Designing a minibinder against GlgD

A tyrosine on a loop of the target lies within reach of several binder side chains, next to a short stretch of strand. The target is GlgD, a subunit of glucose-1-phosphate adenylyltransferase from Bacillota, and the binder is a helical miniprotein of 70 residues. All structures and binding effects described here are computed, not measured.

Target sequence: MNMTGIIFSEMYNDELNAFTHDRNMAAIPFGGRYRLIDFTLSNMVNSGITNVGVLAKQHYHSLMDHLANAQEWDLNRKNGGLMLLPPFATESFNQMHRGKLDDLRNALNYLKGAATPYVLLASAHALCNLDYRLALESHVASGCDITVVATQADGASQELCSLVLDCDPAGKVRSCAINHPAPSGSFAGMGTYLIDRELLIQVVRSYTAQGAYDLERDFIQSQFNQGRLSINVYQFDDVVLRVRNVTEYFQSNLALTQDQVRRSLFRAGAPIYTRVHDEVPTYYGMDCSVSGCIIADGCIIEGNAEHCVLSRGVRIGKGASIRDCIIMQGSVVGEGSVLENVIVDKWATISAGTELKGLASAPVIIRKGVTV

Starting binder sequence: SRAERIAYAISRYLFEDDPITIVDPEAIKIHKEAYREFEKKDFDSDEELERYARREMREARRRLRRARRR

Predicted starting complex, target first:
């Protein structure tokens, strides 16, 4: 195989703190039965990548529990497969949170031992169904130092992108902006890069020795501005759900109820794999009413739900009415409760007759294990 | 209970093999209609119930999948 994969499992921890204070970002539940990492890892496997390193610094037990031996991705191989790349035992707390370039120091031995000429770097925050072999073809044909996988922006979002590229009509990169909204016609990076393995090793070794730590700022932008780095853009033309904060997490989850979004992310020829759980089918009570919901196995639905995402083992009590909600594993919505624009984390209980109403831009969040 | 076993069998084969299960009023209508027909039957074993559910839910599953592909 031509590519070794590296997954950055932690980005936007502060913005997603409601979920990441005790859980790895890549292990955040999504779409009922999935975790964020499932999309990136499945794309790598479907692209023929058999060696994948996952950089995980905090709360990696939640990620390990989900991934296990990686048999669902066929990465439980005798040679290669999935490897967790933890921080060095001597790293201080401040060093663990500096940036992706610094994090790649923990992958140097892994990269040196890899037999592939190219490395695919990918973030778990951008959910899509992407064949990285097409991006590799673009990288090789371009002759550039690095390829950035990006979407062309329509200018509608004001959310900050870690990397924004502007190109001339011939497709050549003219400017490279960091932590900026993507103007219409520009290219918003997906945290996904192709780079020659030997170049990456050289960069990580040299730059971290000089105290540099941010991949986009200290390497990509800096070297581009000095005329010392050539950048190719691979434009991805299908749906990407970006999870950079609670609002995007909420809206991206609910967007899966739309047929167009679902058909883009879940394809028969390129399936999204996830950890298999042994759950009974969901029980639908005779008086329930359900419309536009994603419902995993093991639920007990006796009330009413509209435009919701329900994870495994969720219970919706008789007479309850929920709309625009995300309910995580094992949580209970008591009889007669009314919820609108609410995120209920795992194993929480909403007492009977409780009313909670959030906003699409600012949902109410009920933390793991809480009874309200 | 017998009612729960019937409901589980219907749900299992109505949504079999879905990578992500979208539930809408048509799916719920089919589930409820099937439950009423199943409860009229006398099954000698769980195996008989499962075979019957697999057979009877096949066309219903196809209808739901066709509707979602549009």
């Amino acid at each position: 195989m031509n590519m070794t994969g590296i997954i950055f499992s932690e980005m936007y921890n502060d913005e997603l703190n409601a979920f990441t204070h005790d859980r790895n970002m890549a292990a955040i539940p999504f779409g009922g039965r999935y975790r964020l990492i499932d999309f990136t890892l499945s794309n790598m496997v479907n692209s023929g990548i058999t060696n994948v390193g996952v950089l995980a610094k905090q709360h990696y037990h939640s990620l390990m529990d989900h991934l296990a031996n990686a048999q669902e991705w066929d990465l439980n191989r005798k040679n290669g497969g999935l490897m967790l790349l933890p921080p060095f035992a001597t790293e201080s707390f401040n060093q663990m949170h500096r940036g992706k370039l610094d994090d790649l120091r923990n992958a140097l031995n892994y990269l040196k031992g890899a037999a592939t000429p190219y490395v695919l770097l990918a973030s778990a925050h951008a959910l899509c169904n992407l064949d990285y072999r097409l991006a590799l073809e673009s990288h090789v044909a371009s002759g550039c130092d690095i390829t950035v996988v990006a979407t062309q922006a329509d200018g509608a979002s004001q959310e900050l992108c870690s990397l924004v590229l502007d190109c001339d009509p011939a497709g050549k990169v003219r400017s490279c902006a960091i932590n900026h909204p993507a103007p219409s016609g520009s290219f918003a990076g997906m945290g996904t890069y192709l780079i020659d393995r030997e170049l990456l090793i050289q960069v990580v070794r040299s730059y971290t020795a000089q105290g540099a730590y941010d991949l986009e700022r200290d390497f990509i932008q800096s070297q581009f501005n000095q005329g010392r780095l050539s950048i190719n853009v691979y434009q991805f033309d299908d749906v990407v759900l970006r999870v950079r904060n609670v609002t995007e997490y909420f809206q991206s989850n609910l967007a899966l109820t739309q047929d167009q979004v679902r058909r883009s992310l879940f394809r028969a020829g390129a399936p999204i794999y996830t950890r298999v759980h042994d759950e009974v089918p969901t029980y639908y009570g005779m008086d329930c009413s359900v419309s536009g919901c994603i419902i995993a196995d093991g639920c007990i639905i006796e009330g009413n739900a509209e435009h919701c995402v329900l994870s495994r083992g969720v219970r919706i009590g008789k007479g309850a009415s929920i709309r625009d909600c995300i309910i995580m594993q094992g949580s209970v919505v008591g009889e007669g409760s009314v919820l609108e624009n609410v995120i209920v984390d795992k194993w929480a209980t909403i007492s009977a007759g409780t009313e909670l109403k959030g906003l699409a831009s600012a949902p109410v969040i009920i933390r793991k294990g809480v009874t309200v | 209970s017998r009612a729960e076993r019937i409901a589980y069998a219907i749900s299992r084969y109505l949504f079999e093999d879905d990578p992500i299960t979208i539930v809408d009023p048509e799916a719920i209508k089919i589930h409820k209609e099937a439950y009423r027909e199943f409860e009229k039957k006398d099954f000698d074993s769980d195996e008989e119930l499962e075979r019957y559910a697999r057979r009877e839910m096949r066309e219903a599953r196809r209808r739901l999948r066709r509707a979602r592909r549009r």

The binder meets the target with its first two helices and the loop between them. Each round makes one mutation in the template, the best design so far.

1. What does p.His31Phe do in the binder's second helix? His31 rests against the target's Tyr284. Result: The mutant is predicted to bind better and becomes the template. Phe31 keeps the contact with Tyr284 and also reaches the target's Met286. A nonpolar ring probably suits these aromatic and sulfur-containing neighbours better than a polar imidazole does.

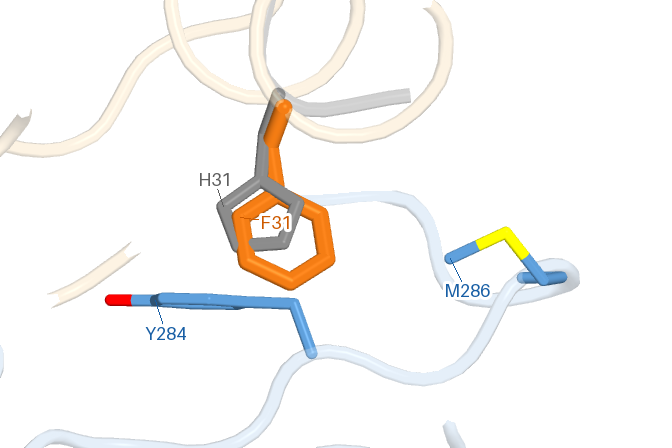
Close-up of p.His31Phe with Tyr284 and Met286, showing the old side chain in gray, the new one in orange and target residues in blue. In every panel, a dashed line is a polar contact in that particular model; the discussion ignores those that don't recur across predictions.

2. How does p.Val23Ile affect the binder's loop? Val23 touches the target's Tyr284, Val290 and Ile295, while its backbone hydrogen-bonds to those of Gly292 and Cys293. Result: Predicted binding is worse, and Val23 stays. Isoleucine keeps the same partners, but binder Thr21 loses its backbone hydrogen bond to Ile295, and binder Ile22 trades Cys293 for Ile294. The extra methyl group may nudge the loop out of alignment.

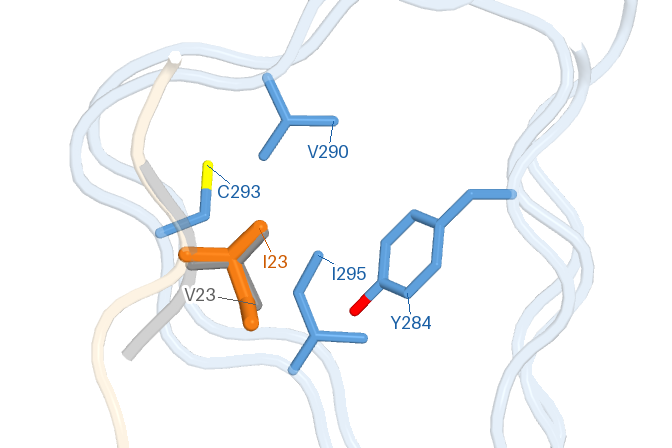
Position 23 with p.Val23Ile, beside the target's Tyr284, Val290, Cys293 and Ile295.

3. What follows from p.Ala7Tyr in the first helix? The small Ala7 sits against the target's Tyr283. Result: This design is predicted to bind worse and is set aside. Tyr7 touches both Tyr283 and Met286, yet the backbone bond from binder Thr21 to Ile295 disappears. Accommodating the large ring may shift the binder, costing more than the added contact returns.

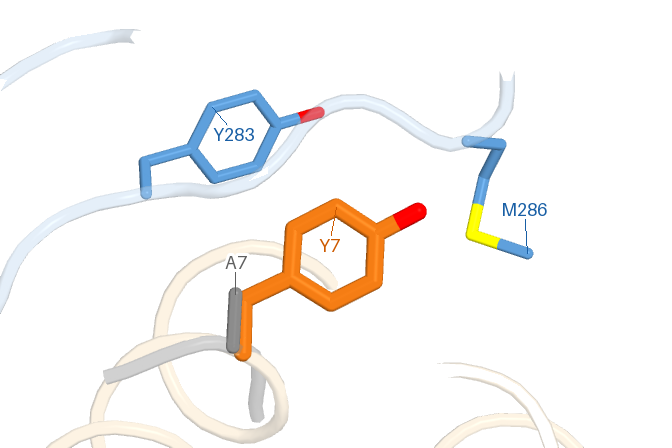
The mutation p.Ala7Tyr, drawn with target residues Tyr283 and Met286.

4. What happens with p.Lys32Trp in the second helix? Lys32 lies along the target's Met286 and hydrogen-bonds to the backbone of Met286 and Cys288. Result: Binding is predicted to be far worse, so the template keeps lysine. The mutant cannot be placed reliably on the target, leaving no new contacts to interpret. A rigid indole probably cannot replace a flexible chain whose charged tip reaches two backbone carbonyls.

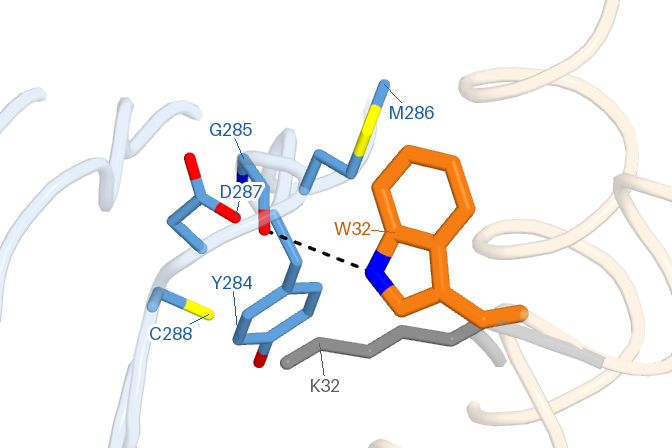
A view of p.Lys32Trp with the target's Tyr284, Gly285, Met286, Asp287 and Cys288.

5. How does the loop respond to p.Val23Trp? Val23 sits among the target's Tyr284, Val290 and Ile295, with its backbone paired to Gly292 and Cys293. Result: The prediction is for far worse binding, and the mutation is dropped. No trustworthy bound arrangement emerges. Given the cost of isoleucine, the likely explanation is that this space is much too small for tryptophan.

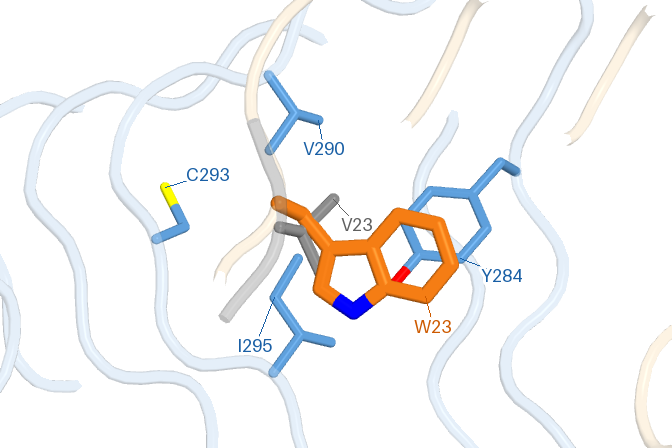
Target residues Tyr284, Val290, Cys293 and Ile295 around p.Val23Trp.

6. What is the effect of p.Pro25Glu at the start of the second helix? Pro25 touches the target's Ser291. Result: The design is predicted to bind better, and Glu25 joins Phe31 in the template. It still touches Ser291 and adds a backbone-to-backbone hydrogen bond with the target's Val290. Proline has no amide hydrogen to donate, so the gain plausibly comes from restoring that group, and may owe little to glutamate's charge.

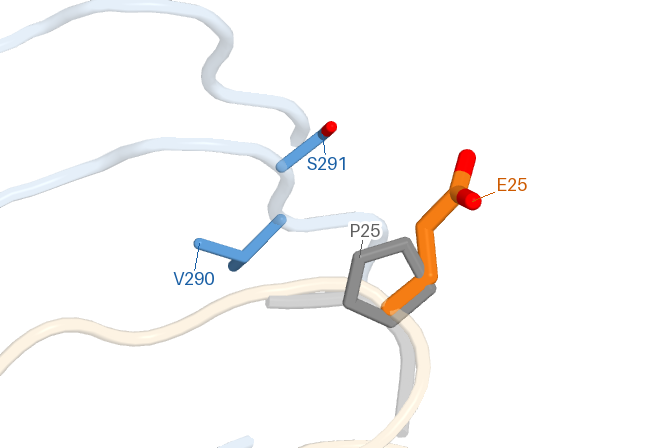
Close-up of p.Pro25Glu with the target's Val290 and Ser291.

7. What does p.Arg12Ile change in the first helix? Arg12 leans on the target's Pro281. Result: This mutant is predicted to bind far worse, and Arg12 is retained. Ile12 still touches Pro281, so the contacts do not explain the drop. Losing the positive charge, or placing a beta-branched residue in the helix, might contribute.

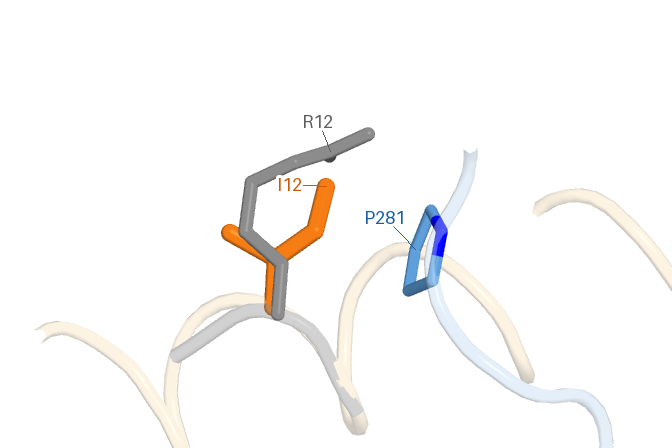
The mutation p.Arg12Ile beside target residue Pro281.

8. With Glu25 in place, what does the reversal p.Phe31His do? Phe31 contacts the target's Tyr284 and Met286. Result: Worse binding is predicted, so phenylalanine remains. His31 touches Tyr284 alone. This agrees with round 1 and supports the inference that the site prefers the less polar ring.

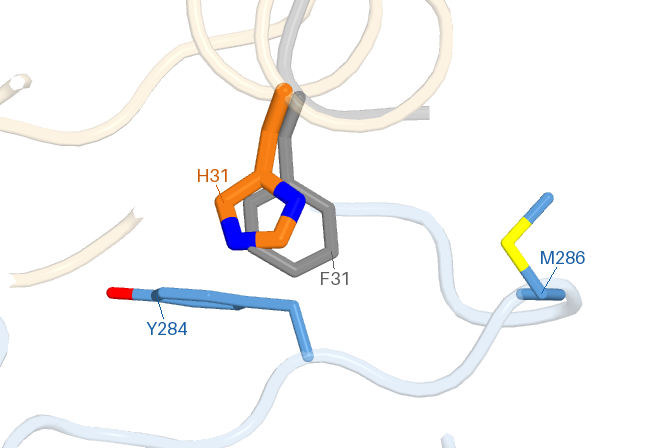
A view of p.Phe31His with the target's Tyr284 and Met286.

9. How does p.Ala7Asn fare? The template still has Ala7 against the target's Tyr283. Result: The mutant is predicted to bind better, and Asn7 is carried forward with Glu25 and Phe31. Asparagine keeps the Tyr283 contact and adds a hydrogen bond to the backbone of Tyr284. Its compact amide seems able to reach a polar partner without the disturbance seen with tyrosine.

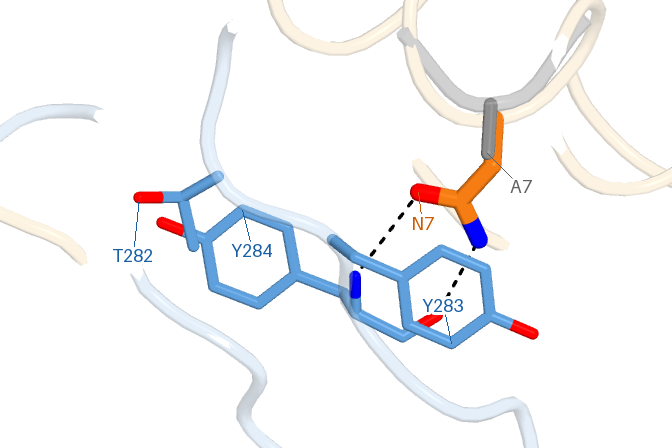
Target residues Thr282, Tyr283 and Tyr284 next to p.Ala7Asn.

10. What comes of p.Ile20Val in the loop? Ile20 touches the target's Gly31, Arg262, Phe266 and Ile294. Result: Predicted binding is about the same, and the template keeps Ile20. Valine loses Gly31 but holds the other partners. That suggests the contact with Gly31 contributes little, and that either branched hydrophobic residue serves here.

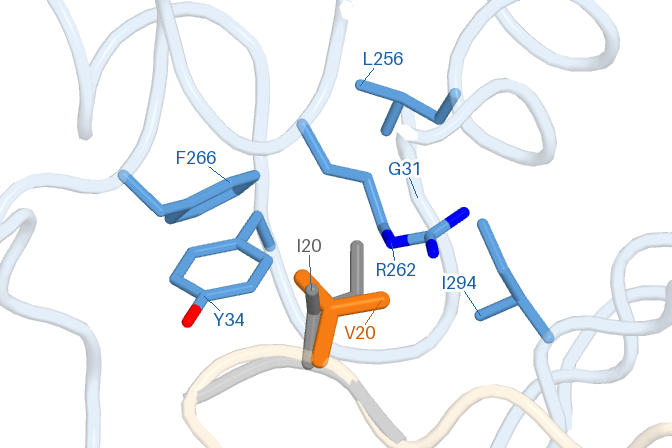
The mutation p.Ile20Val with the target's Gly31, Tyr34, Leu256, Arg262, Phe266 and Ile294.

11. What does p.Asn7Leu do in the first helix? Asn7 touches the target's Tyr283 and hydrogen-bonds to the backbone of Tyr284. Result: The design is predicted to bind far worse, so Asn7 stays. Leu7 keeps the Tyr283 contact but cannot make the side-chain hydrogen bond. Alanine lacks that bond too, so leucine may carry a further penalty by pressing nonpolar bulk against a polar backbone group.

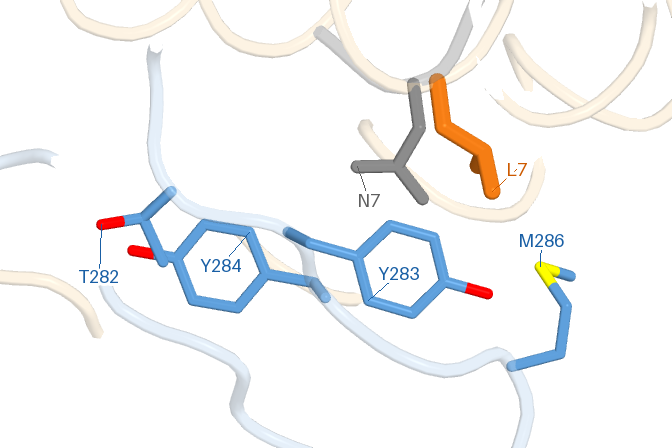
Close-up of p.Asn7Leu with the target's Thr282, Tyr283, Tyr284 and Met286.

12. What is the outcome of p.Val23Thr? Val23 contacts the target's Tyr284, Val290 and Ile295 and pairs with the backbone of Gly292 and Cys293. Result: Binding is predicted to be worse, and valine is kept. Thr23 preserves these contacts and even adds a hydrogen bond to Tyr284, but binder Thr21 loses its backbone bond to Ile295. Threonine is close to valine in size, so the likely difficulty is a hydroxyl in largely nonpolar surroundings.

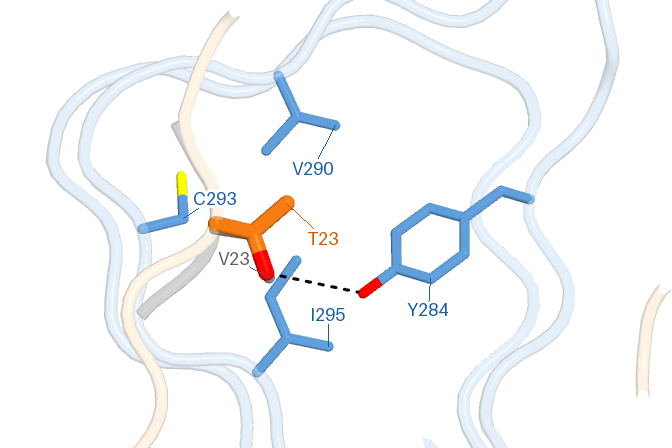
A view of p.Val23Thr among target residues Tyr284, Val290, Cys293 and Ile295.

13. How does p.Phe15Asp alter the interface? Phe15, in the binder's loop, lies against the target's Tyr284. Result: The mutant is predicted to bind worse and is not adopted. Asp15 makes no consistent contact with the target, although binder Ser11 now touches Tyr284. A short, charged side chain probably cannot replace the cover that the phenyl ring gives this tyrosine.

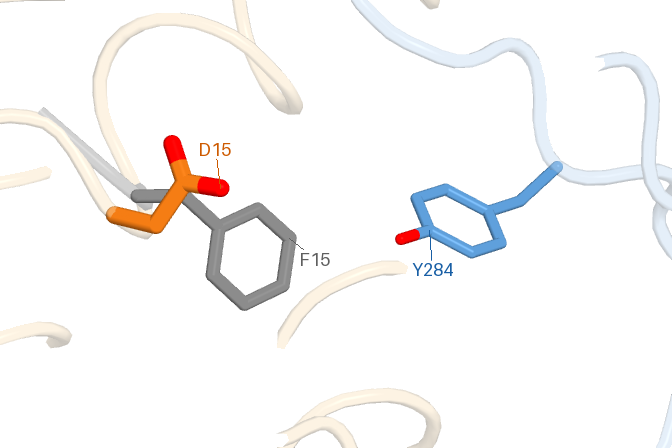
The mutation p.Phe15Asp and the target's Tyr284.

14. What follows from p.Arg36Glu in the second helix? Arg36 only grazes the target's Met286. Result: Predicted binding is essentially unchanged, and Arg36 remains. Glu36 has no lasting contact with the target. Binder Phe31 touches Met286 here, a contact that comes and goes between models. Position 36 seems too peripheral for a charge reversal to matter.

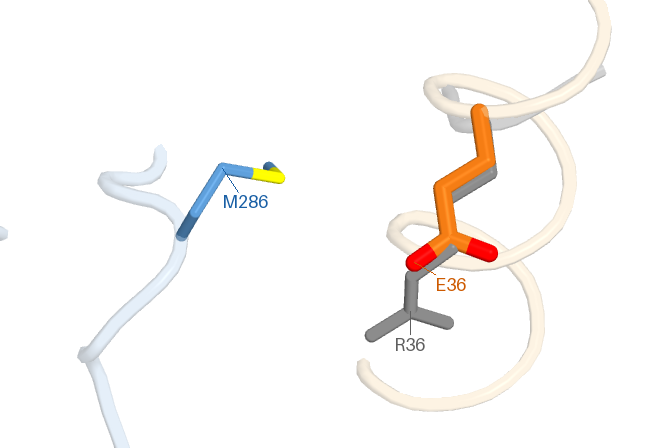
Close-up of p.Arg36Glu with target residue Met286.

The best design overall is the template from round 9, p.Ala7Asn/p.Pro25Glu/p.His31Phe. It is predicted to bind far better than the starting design, and its interface is modelled with confidence.

Final binder sequence: SRAERINYAISRYLFEDDPITIVDEEAIKIFKEAYREFEKKDFDSDEELERYARREMREARRRLRRARRR

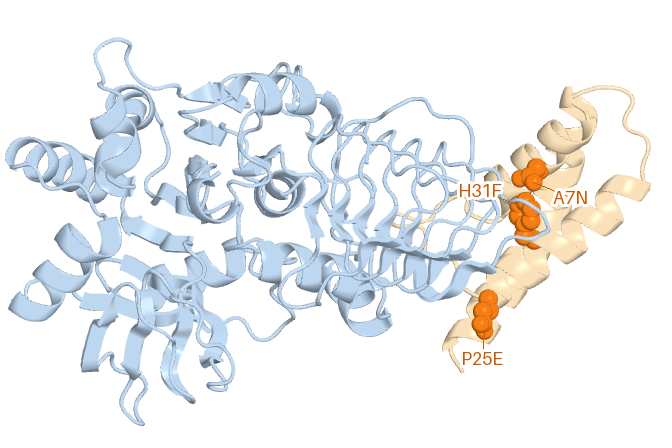
The whole final complex, with the target in pale blue, the binder in pale orange and the side chains that differ from the start as orange spheres.

What does this target want from a binder? The predictions favor nonpolar cover for its Tyr284, supplied by binder Phe15, Val23, Ile28 and Phe31. Phenylalanine is preferred to aspartate at position 15 and to histidine at 31. Position 23 favors valine over every larger or more polar replacement tried.

They also favor hydrogen bonds to the target's backbone. The main chain of binder residues 21, 23 and 25 pairs with the stretch from Val290 to Ile295, which argues against proline at 25. Binder Asn7 and Lys32 reach the backbone of the neighbouring target loop, so a compact amide suits position 7 and a long, flexible donor appears to suit 32.

Binder Arg12 is worth keeping, though the reason is unclear, while position 20 tolerates valine and position 36 glutamate. The changes to avoid, by these predictions, are tryptophan at 23 or 32, leucine or tyrosine at 7, and isoleucine at 12. An added contact is no guarantee of better predicted binding, especially when the bond between binder Thr21 and target Ile295 is lost along the way.